The starting design was a 114-residue nanobody, and it had no well-defined way of sitting on its target, a thioredoxin family protein from Enterococcus faecalis.

The target sequence: MNTFTETNLDTALANTEQPKIIYFSKEGCPDCDKMNQFLTENETMLTYPVQKIELTKEKNQTKLIQLLSQHNIKTVPSFLLIKNQKRQKVELKKTKNSIQFLRLNQD

The starting nanobody: QVQLVESGGGLVQAGGSLRLSCAASGSSSLLLPMGWYRQAPGKQRELVAAINLFDKPTYADSVKGRFTLSRDNAKNTVYLQMNSLKPEDTAVYYCNVGGDGNYWGQGTQVTVSS

Predicted complex (target, then binder):
Amino acid sequence: MNTFTETNLDTALANTEQPKIIYFSKEGCPDCDKMNQFLTENETMLTYPVQKIELTKEKNQTKLIQLLSQHNIKTVPSFLLIKNQKRQKVELKKTKNSIQFLRLNQD
Amino acid sequence: QVQLVESGGGLVQAGGSLRLSCAASGSSSLLLPMGWYRQAPGKQRELVAAINLFDKPTYADSVKGRFTLSRDNAKNTVYLQMNSLKPEDTAVYYCNVGGDGNYWGQGTQVTVSS
């Protein structure tokens, strides 16, 4: 079962043996509020585990800033797929029966 | 593309107050620092105040205690409350997102008369 859970950055990056989504969210962001509700309501449709990093709670701010910069993540909500030892920025798409995480098909 | 809309500049007597605002347009909340720089004639542009992605403000020493920067994340807007204004605060104030080399507003004039 793929779950939607909140965690810290160190834990999220330490457990990369299986594919998962890191989801960056910030309190006070309306699009994040909608996304949080959507993921909660559609947890059973997830195609990967989704681990939410709440930016206002993250203690390791230096590592967070480095990660966001490394992947050119400038907005929230945003998603990073970890799969096959690679990290890549992805976009969420809902189909009838599943929530997909798709590459933006860019270099 | 981020578009910045500045407002609130003008002419004010020394000791007075002004409130600048800068709204960033876009479809999602920005994670970049937002803030204000200023440039007086013949001088280099300098940082006045900026608020980071953790909503922690920083200020130039020359404005600490007089200026307060706040952020409305729902509107992607920052506000600079400028109190106890001095003639040396006279400058064009530029809204900035992302620091040097990123997004800049067109500037708003603040003039403090003695």

Every structure and effect here came from computer prediction, and nothing was measured. Numbering runs sequentially along each chain, not by an antibody scheme. Residues belong to the binder unless marked as the target's.

We began with S29->G + L30->W in CDR1 and G99->L in CDR3, with no reliable contacts to go on. This candidate, set against the starting design, was a stronger predicted binder and became the running best. G29 made a backbone-to-backbone hydrogen bond with target V76, and W30 rested against target T75, while L99 found no lasting partner. CDR1 had apparently gained a foothold, though no single swap could take the credit.

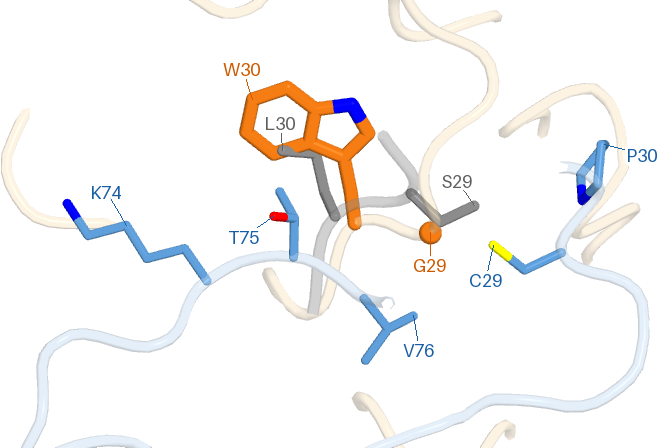
S29->G + L30->W near target T75 and V76, with old side chains in gray, new ones in orange and target residues in blue. Throughout, dashed lines are the polar contacts of just the one model drawn; the description keeps to bonds found in a majority of the models.

Next came W30->L alone, exchanging the ring that lay against target T75. It seemed to leave predicted affinity far lower, and we kept W30. The binder no longer settled into a clear pose, suggesting that this arrangement depended on tryptophan's broad surface.

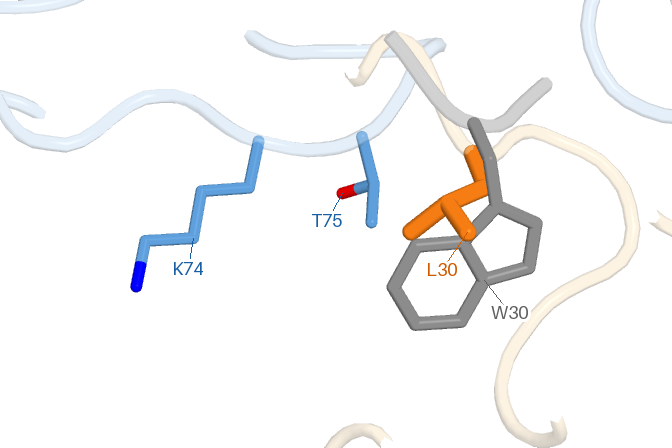
W30->L beside target K74 and T75.

The following candidate was W30->L + K56->T, pairing the same swap with one at a CDR2 lysine that had no steady partner. Modelled binding deteriorated, and the running best stood. The pose was again uncertain, so threonine had not made up for the missing ring.

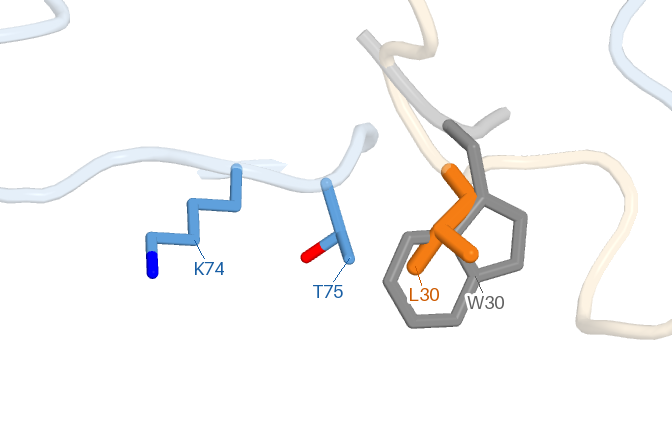
W30->L, from the paired swap, near target K74 and T75.

Then came L53->I + F54->Y + L99->S. In CDR2, the L53 backbone hydrogen-bonded to target K26, and F54 lay against target Q61, L64 and I65; L99 had no regular contact. This candidate was one to drop, predicted to bind far worse. No dependable pose remained. A branch nearer the backbone or a hydroxyl beside a greasy helical surface might have upset CDR2, but the swaps were not separated.

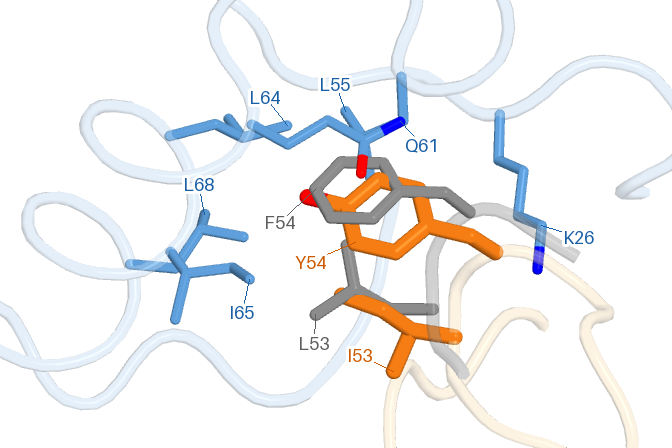
L53->I + F54->Y among target K26, Q61, L64 and I65.

We turned to L31->I + P33->D in CDR1. L31 nestled among target L55, L68, K74, T75 and V76 and shared a backbone hydrogen bond with target K74, while P33 made no steady contact. Computed against the running best, the outcome was positive for binding, and both swaps were carried forward.

The pose shifted. I31 only grazed target K74 and T75, D33 had no partner, and S27 and S28 lost their hydrogen bonds to target D31. But W30 now packed against target K26 and C29 and bonded backbone to backbone with target V76. The gain probably came from reseating the loop, perhaps helped by removing proline's constraint.

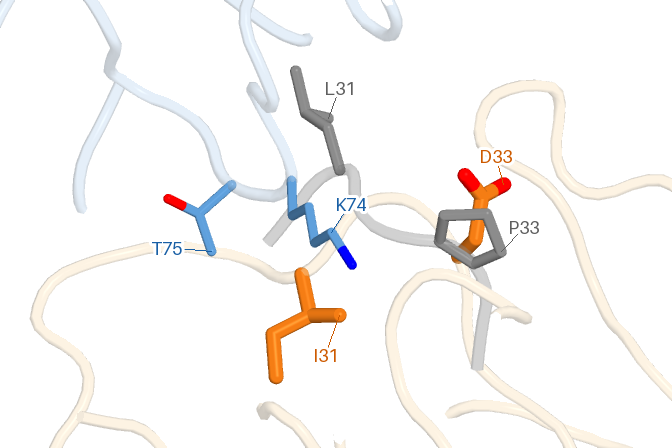
L31->I + P33->D near target K74 and T75, with the old binder laid onto the new pose.

The next candidate, I31->T + F54->L, altered that lightly touching isoleucine and the ring on target Q61, L64 and I65. The pair was predicted to destabilize the complex and was set aside. T31 still brushed target K74 and T75, but L54 reached only target Q61. Lost hydrophobic cover was the likelier cause, and a regained backbone bond from L53 to target K26 did not compensate.

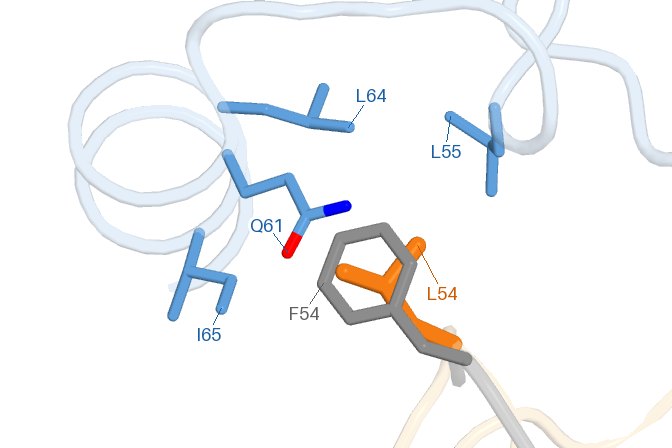
F54->L facing target L55, Q61, L64 and I65.

K56->Y changed a CDR2 residue with no consistent target contact. Set against the running best, this variant was an equivalent binder in the model, so K56 stayed. Tyrosine found no partner either, which would explain the indifference.

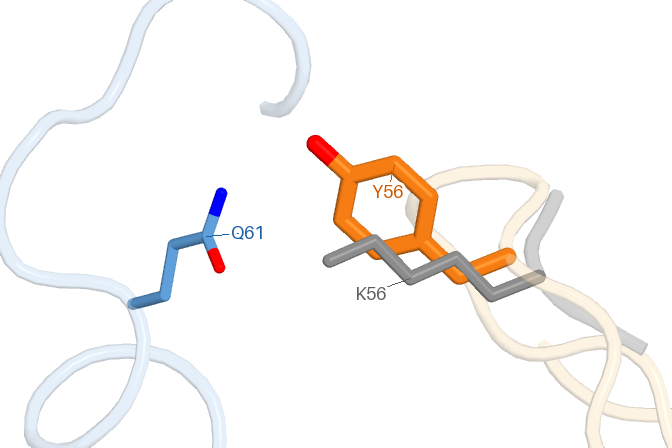
K56->Y near target Q61.

We then tried W30->L on the current design, where the tryptophan touched target K26, C29 and V76 and held the backbone bond to target V76. It seemed to leave predicted affinity higher, and this became the running best. L30 kept that bond and the packing on target C29 and V76. Meanwhile L32 gained contact with target L55 and the L53 backbone bonded to target K26, although framework R71 came close to that like-charged lysine.

The very swap that had hurt earlier now helped. Presumably the reseated loop had put position 30 in a tighter spot, where a smaller side chain let its neighbors settle.

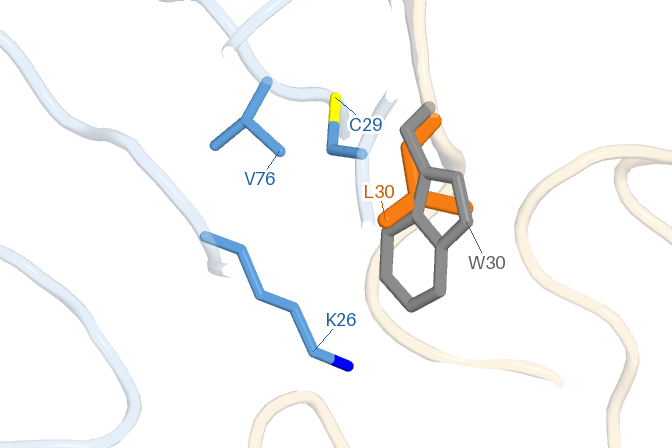
W30->L among target K26, C29 and V76.

Next was G29->D + L32->I + Y103->V. G29 skimmed target D31, T75 and V76, and Y103 in CDR3 brushed target K74. L32 packed against target L55, K74, T75 and V76, with a backbone bond to target K74, much as L31 once had. Modelled binding deteriorated sharply, and none of these swaps was kept.

D29 packed on target T75 and V76 but put a negative charge near target D31, to which S28 gained a hydrogen bond. I32 kept the backbone bond while trading target L55 for target I73, and V103 lost touch. Charge repulsion and poorer packing could both have contributed.

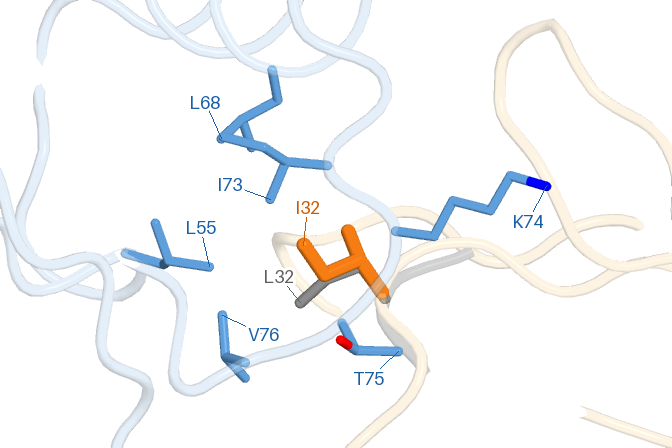
L32->I among target L55, I73, K74, T75 and V76.

N102->W replaced a CDR3 asparagine that only grazed target K74. It was another to drop, with far weaker predicted binding. The pose became unreliable, leaving no contacts to explain why; the large ring may have crowded the interface or disturbed CDR3.

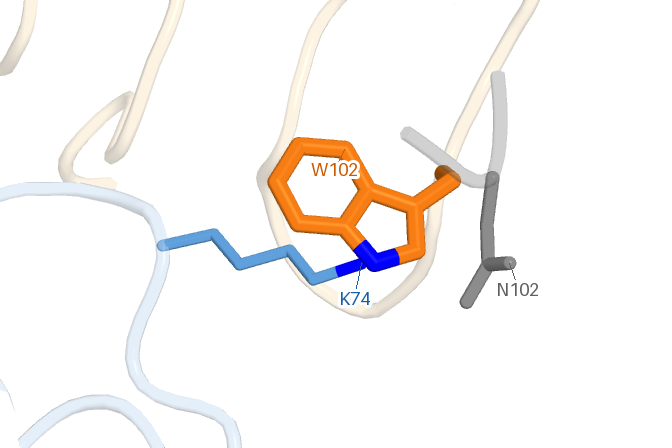
N102->W near target K74, with the variant laid onto the earlier design's pose.

G29->L put a side chain where glycine had lightly touched target D31, T75 and V76. Computed against the running best, the outcome was negative for binding, so G29 remained. The pose shifted, with L29 packing on target K26, C29 and V76 and taking over the backbone bond to target V76. L30 lost its hold, while S28 picked up target T75 and I31 reached target L55 and L68. The loop seemed to have slipped by a residue into a less favorable register.

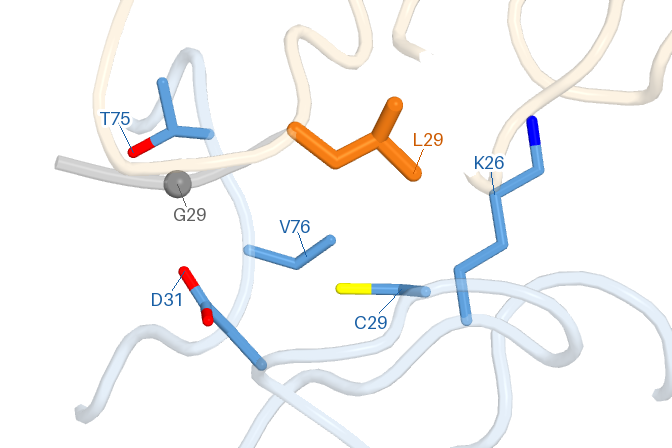
G29->L near target K26, C29, D31, T75 and V76.

G98->D changed a CDR3 glycine at the fringe of target K74. It was predicted to stabilize the complex and joined the running best. D98 formed a salt bridge with that lysine, a plausible source of the gain, though replacing glycine could also have steadied the loop.

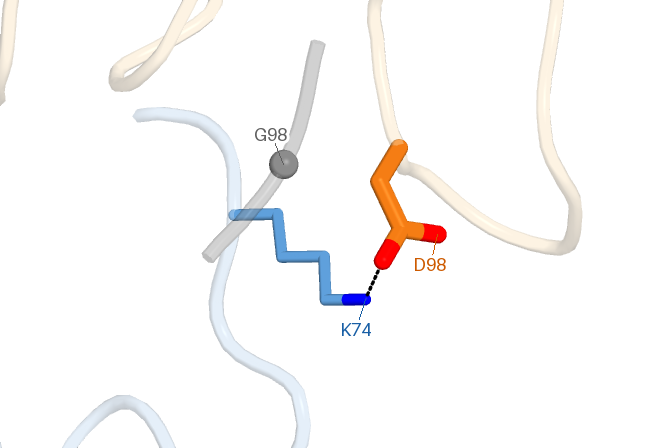
G98->D beside target K74.

Then came L30->A + L53->N. L30 sat on target C29 and V76 with its backbone bond, while L53 packed against target L64 and I65 and bonded through its backbone to target K26. Set against the running best, this was a far weaker predicted binder, and both leucines stayed. No clear pose survived, probably because hydrophobic packing had been stripped from CDR1 and CDR2 at once.

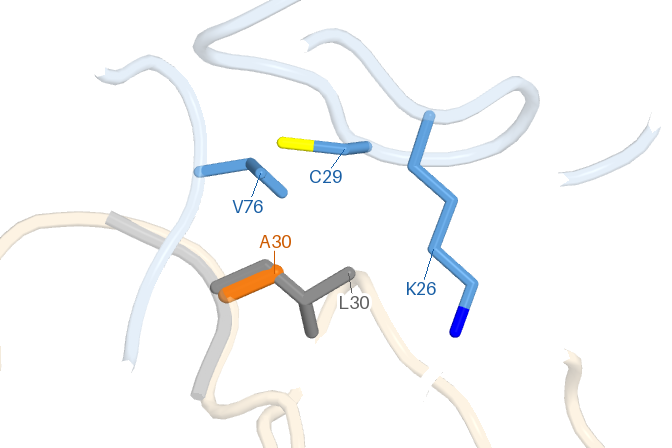
L30->A near target K26, C29 and V76.

L30->K changed only the leucine on target C29 and V76. It appeared to leave predicted affinity lower and was not adopted. K30 retained the backbone bond and touched target K26 and C29, but no longer packed on target V76. Its positive charge also lay near target K26, so repulsion probably added to the cost.

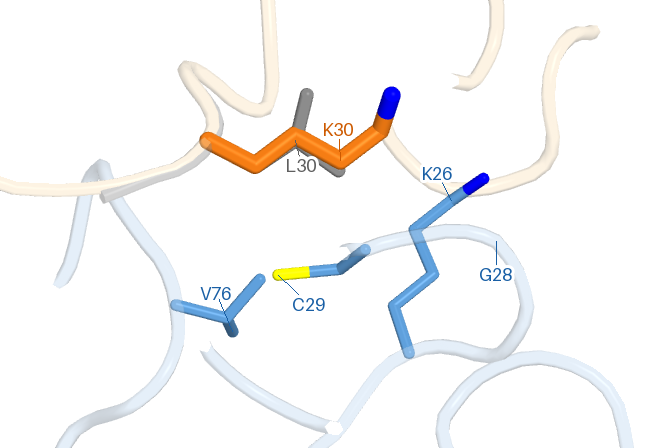
L30->K beside target K26, G28, C29 and V76.

D98->Q removed the charge that paired with target K74. Modelled binding remained comparable, and we kept D98. Glutamine only brushed the lysine, so the salt bridge was evidently dispensable. The earlier gain may have owed as much to replacing glycine as to adding charge.

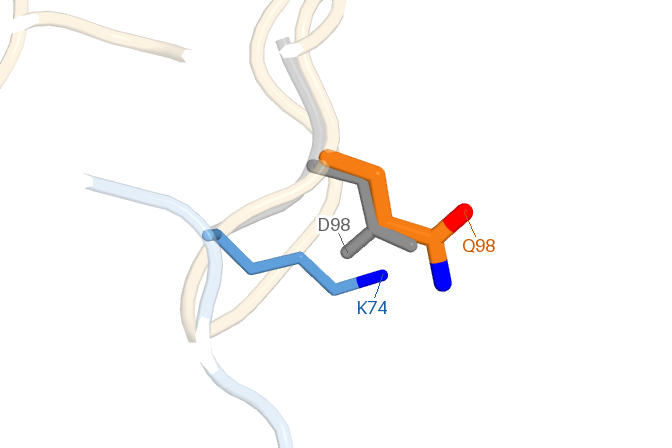
D98->Q beside target K74.

Next we had L32->I + L53->F + F54->W. L32 lay on target L55 and K74 through V76, L53 met target K26, L64 and I65, and F54 covered target Q61, L64 and I65. The candidate was dropped, being predicted to bind far worse. I32 again exchanged target L55 for target I73. F53 spread across target L55, L64, I65 and L68 but lost the backbone bond to target K26, and W54 lost target L64. Larger rings seemed not to ensure a better fit, though I32 could have shared the blame.

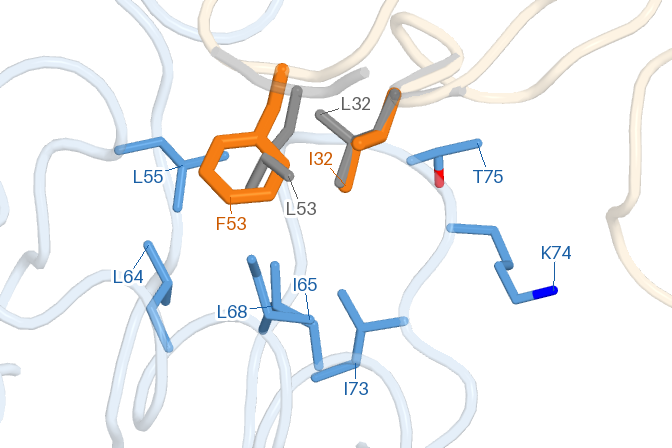
L32->I + L53->F among target L55, L64, I65, L68, I73, K74 and T75.

S27->H + L30->Y changed a serine that skimmed target T75 and the leucine on target C29 and V76. Computed against the running best, the outcome was negative for binding, and nothing was carried forward. H27 had no steady contact. Y30 preserved leucine's contacts and added packing and a hydrogen bond with target K26, but L53 lost its bond to that lysine. As with tryptophan in this pose, a ring here may have competed with CDR2 for target K26.

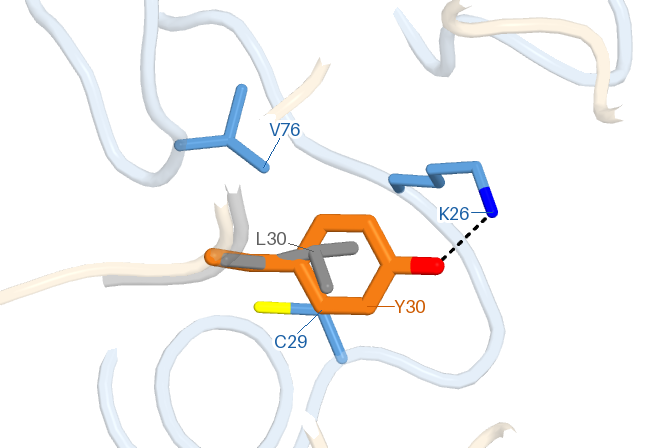
L30->Y among target K26, C29 and V76.

D55->E + D98->E lengthened the aspartates that formed salt bridges with target K26 and K74, respectively. The pair was predicted to destabilize the complex, and the running best stood. E55 kept its bridge, E98 barely reached target K74, and L53 lost its packing on target I65, while R71 moved away from target K26. Since glutamine at 98 had been tolerated without a bridge, disturbed CDR2 packing was a reasonable, though unproven, explanation.

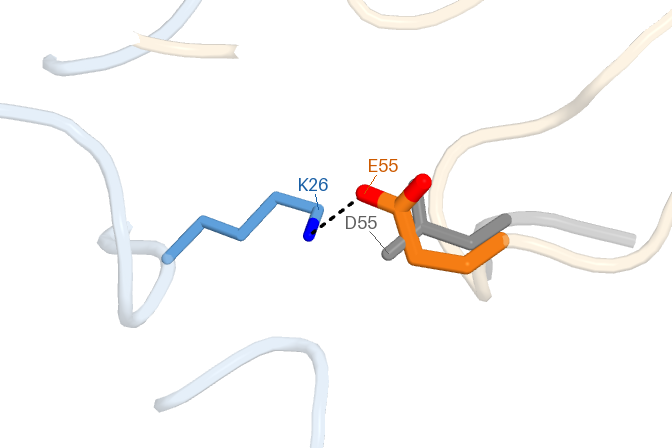
D55->E beside target K26.

The overall best was therefore the design reached with G98->D. It carried S29->G + L31->I + P33->D + G98->D + G99->L, with position 30 back at leucine. It had a confidently modelled interface and was predicted to bind far better than the start.

Its sequence: QVQLVESGGGLVQAGGSLRLSCAASGSSGLILDMGWYRQAPGKQRELVAAINLFDKPTYADSVKGRFTLSRDNAKNTVYLQMNSLKPEDTAVYYCNVDLDGNYWGQGTQVTVSS

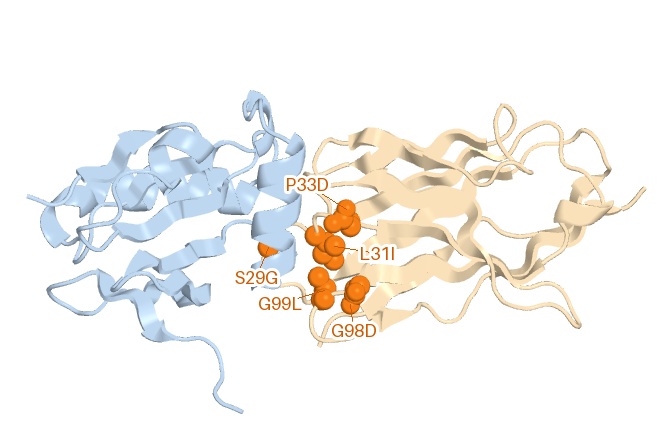
The whole final complex, with the target in pale blue, the binder in pale orange and side chains that differ from the start as orange spheres.

So what did this target want? The predictions favored CDR1 lying along the target's K74 to V76 loop, with backbone hydrogen bonds from L30 to target V76 and from L32 to target K74. Leucine suited both positions, covering target C29 and V76 from 30 and reaching target L55 from 32, with glycine preferred at 29. In CDR2, they favored L53 and F54 against the target helix bearing Q61, L64 and I65, with the L53 backbone bonded to target K26.

Around that core, the short acids D55 and D98 paired with target K26 and K74, although neutral glutamine did about as well at 98. L99 packed against target K74 and bonded to it through its backbone, and framework A74 touched target P30.

The predictions argued against leucine at 29, tryptophan at 102, and lysine or large rings at 30 in this pose. Less conclusively, because the swaps came in groups, they disfavored an acid near target D31, isoleucine at 32, and reshaping the hydrophobic pair at 53 and 54. Above all, they favored side chains that fitted the pose while preserving their neighbors' contacts.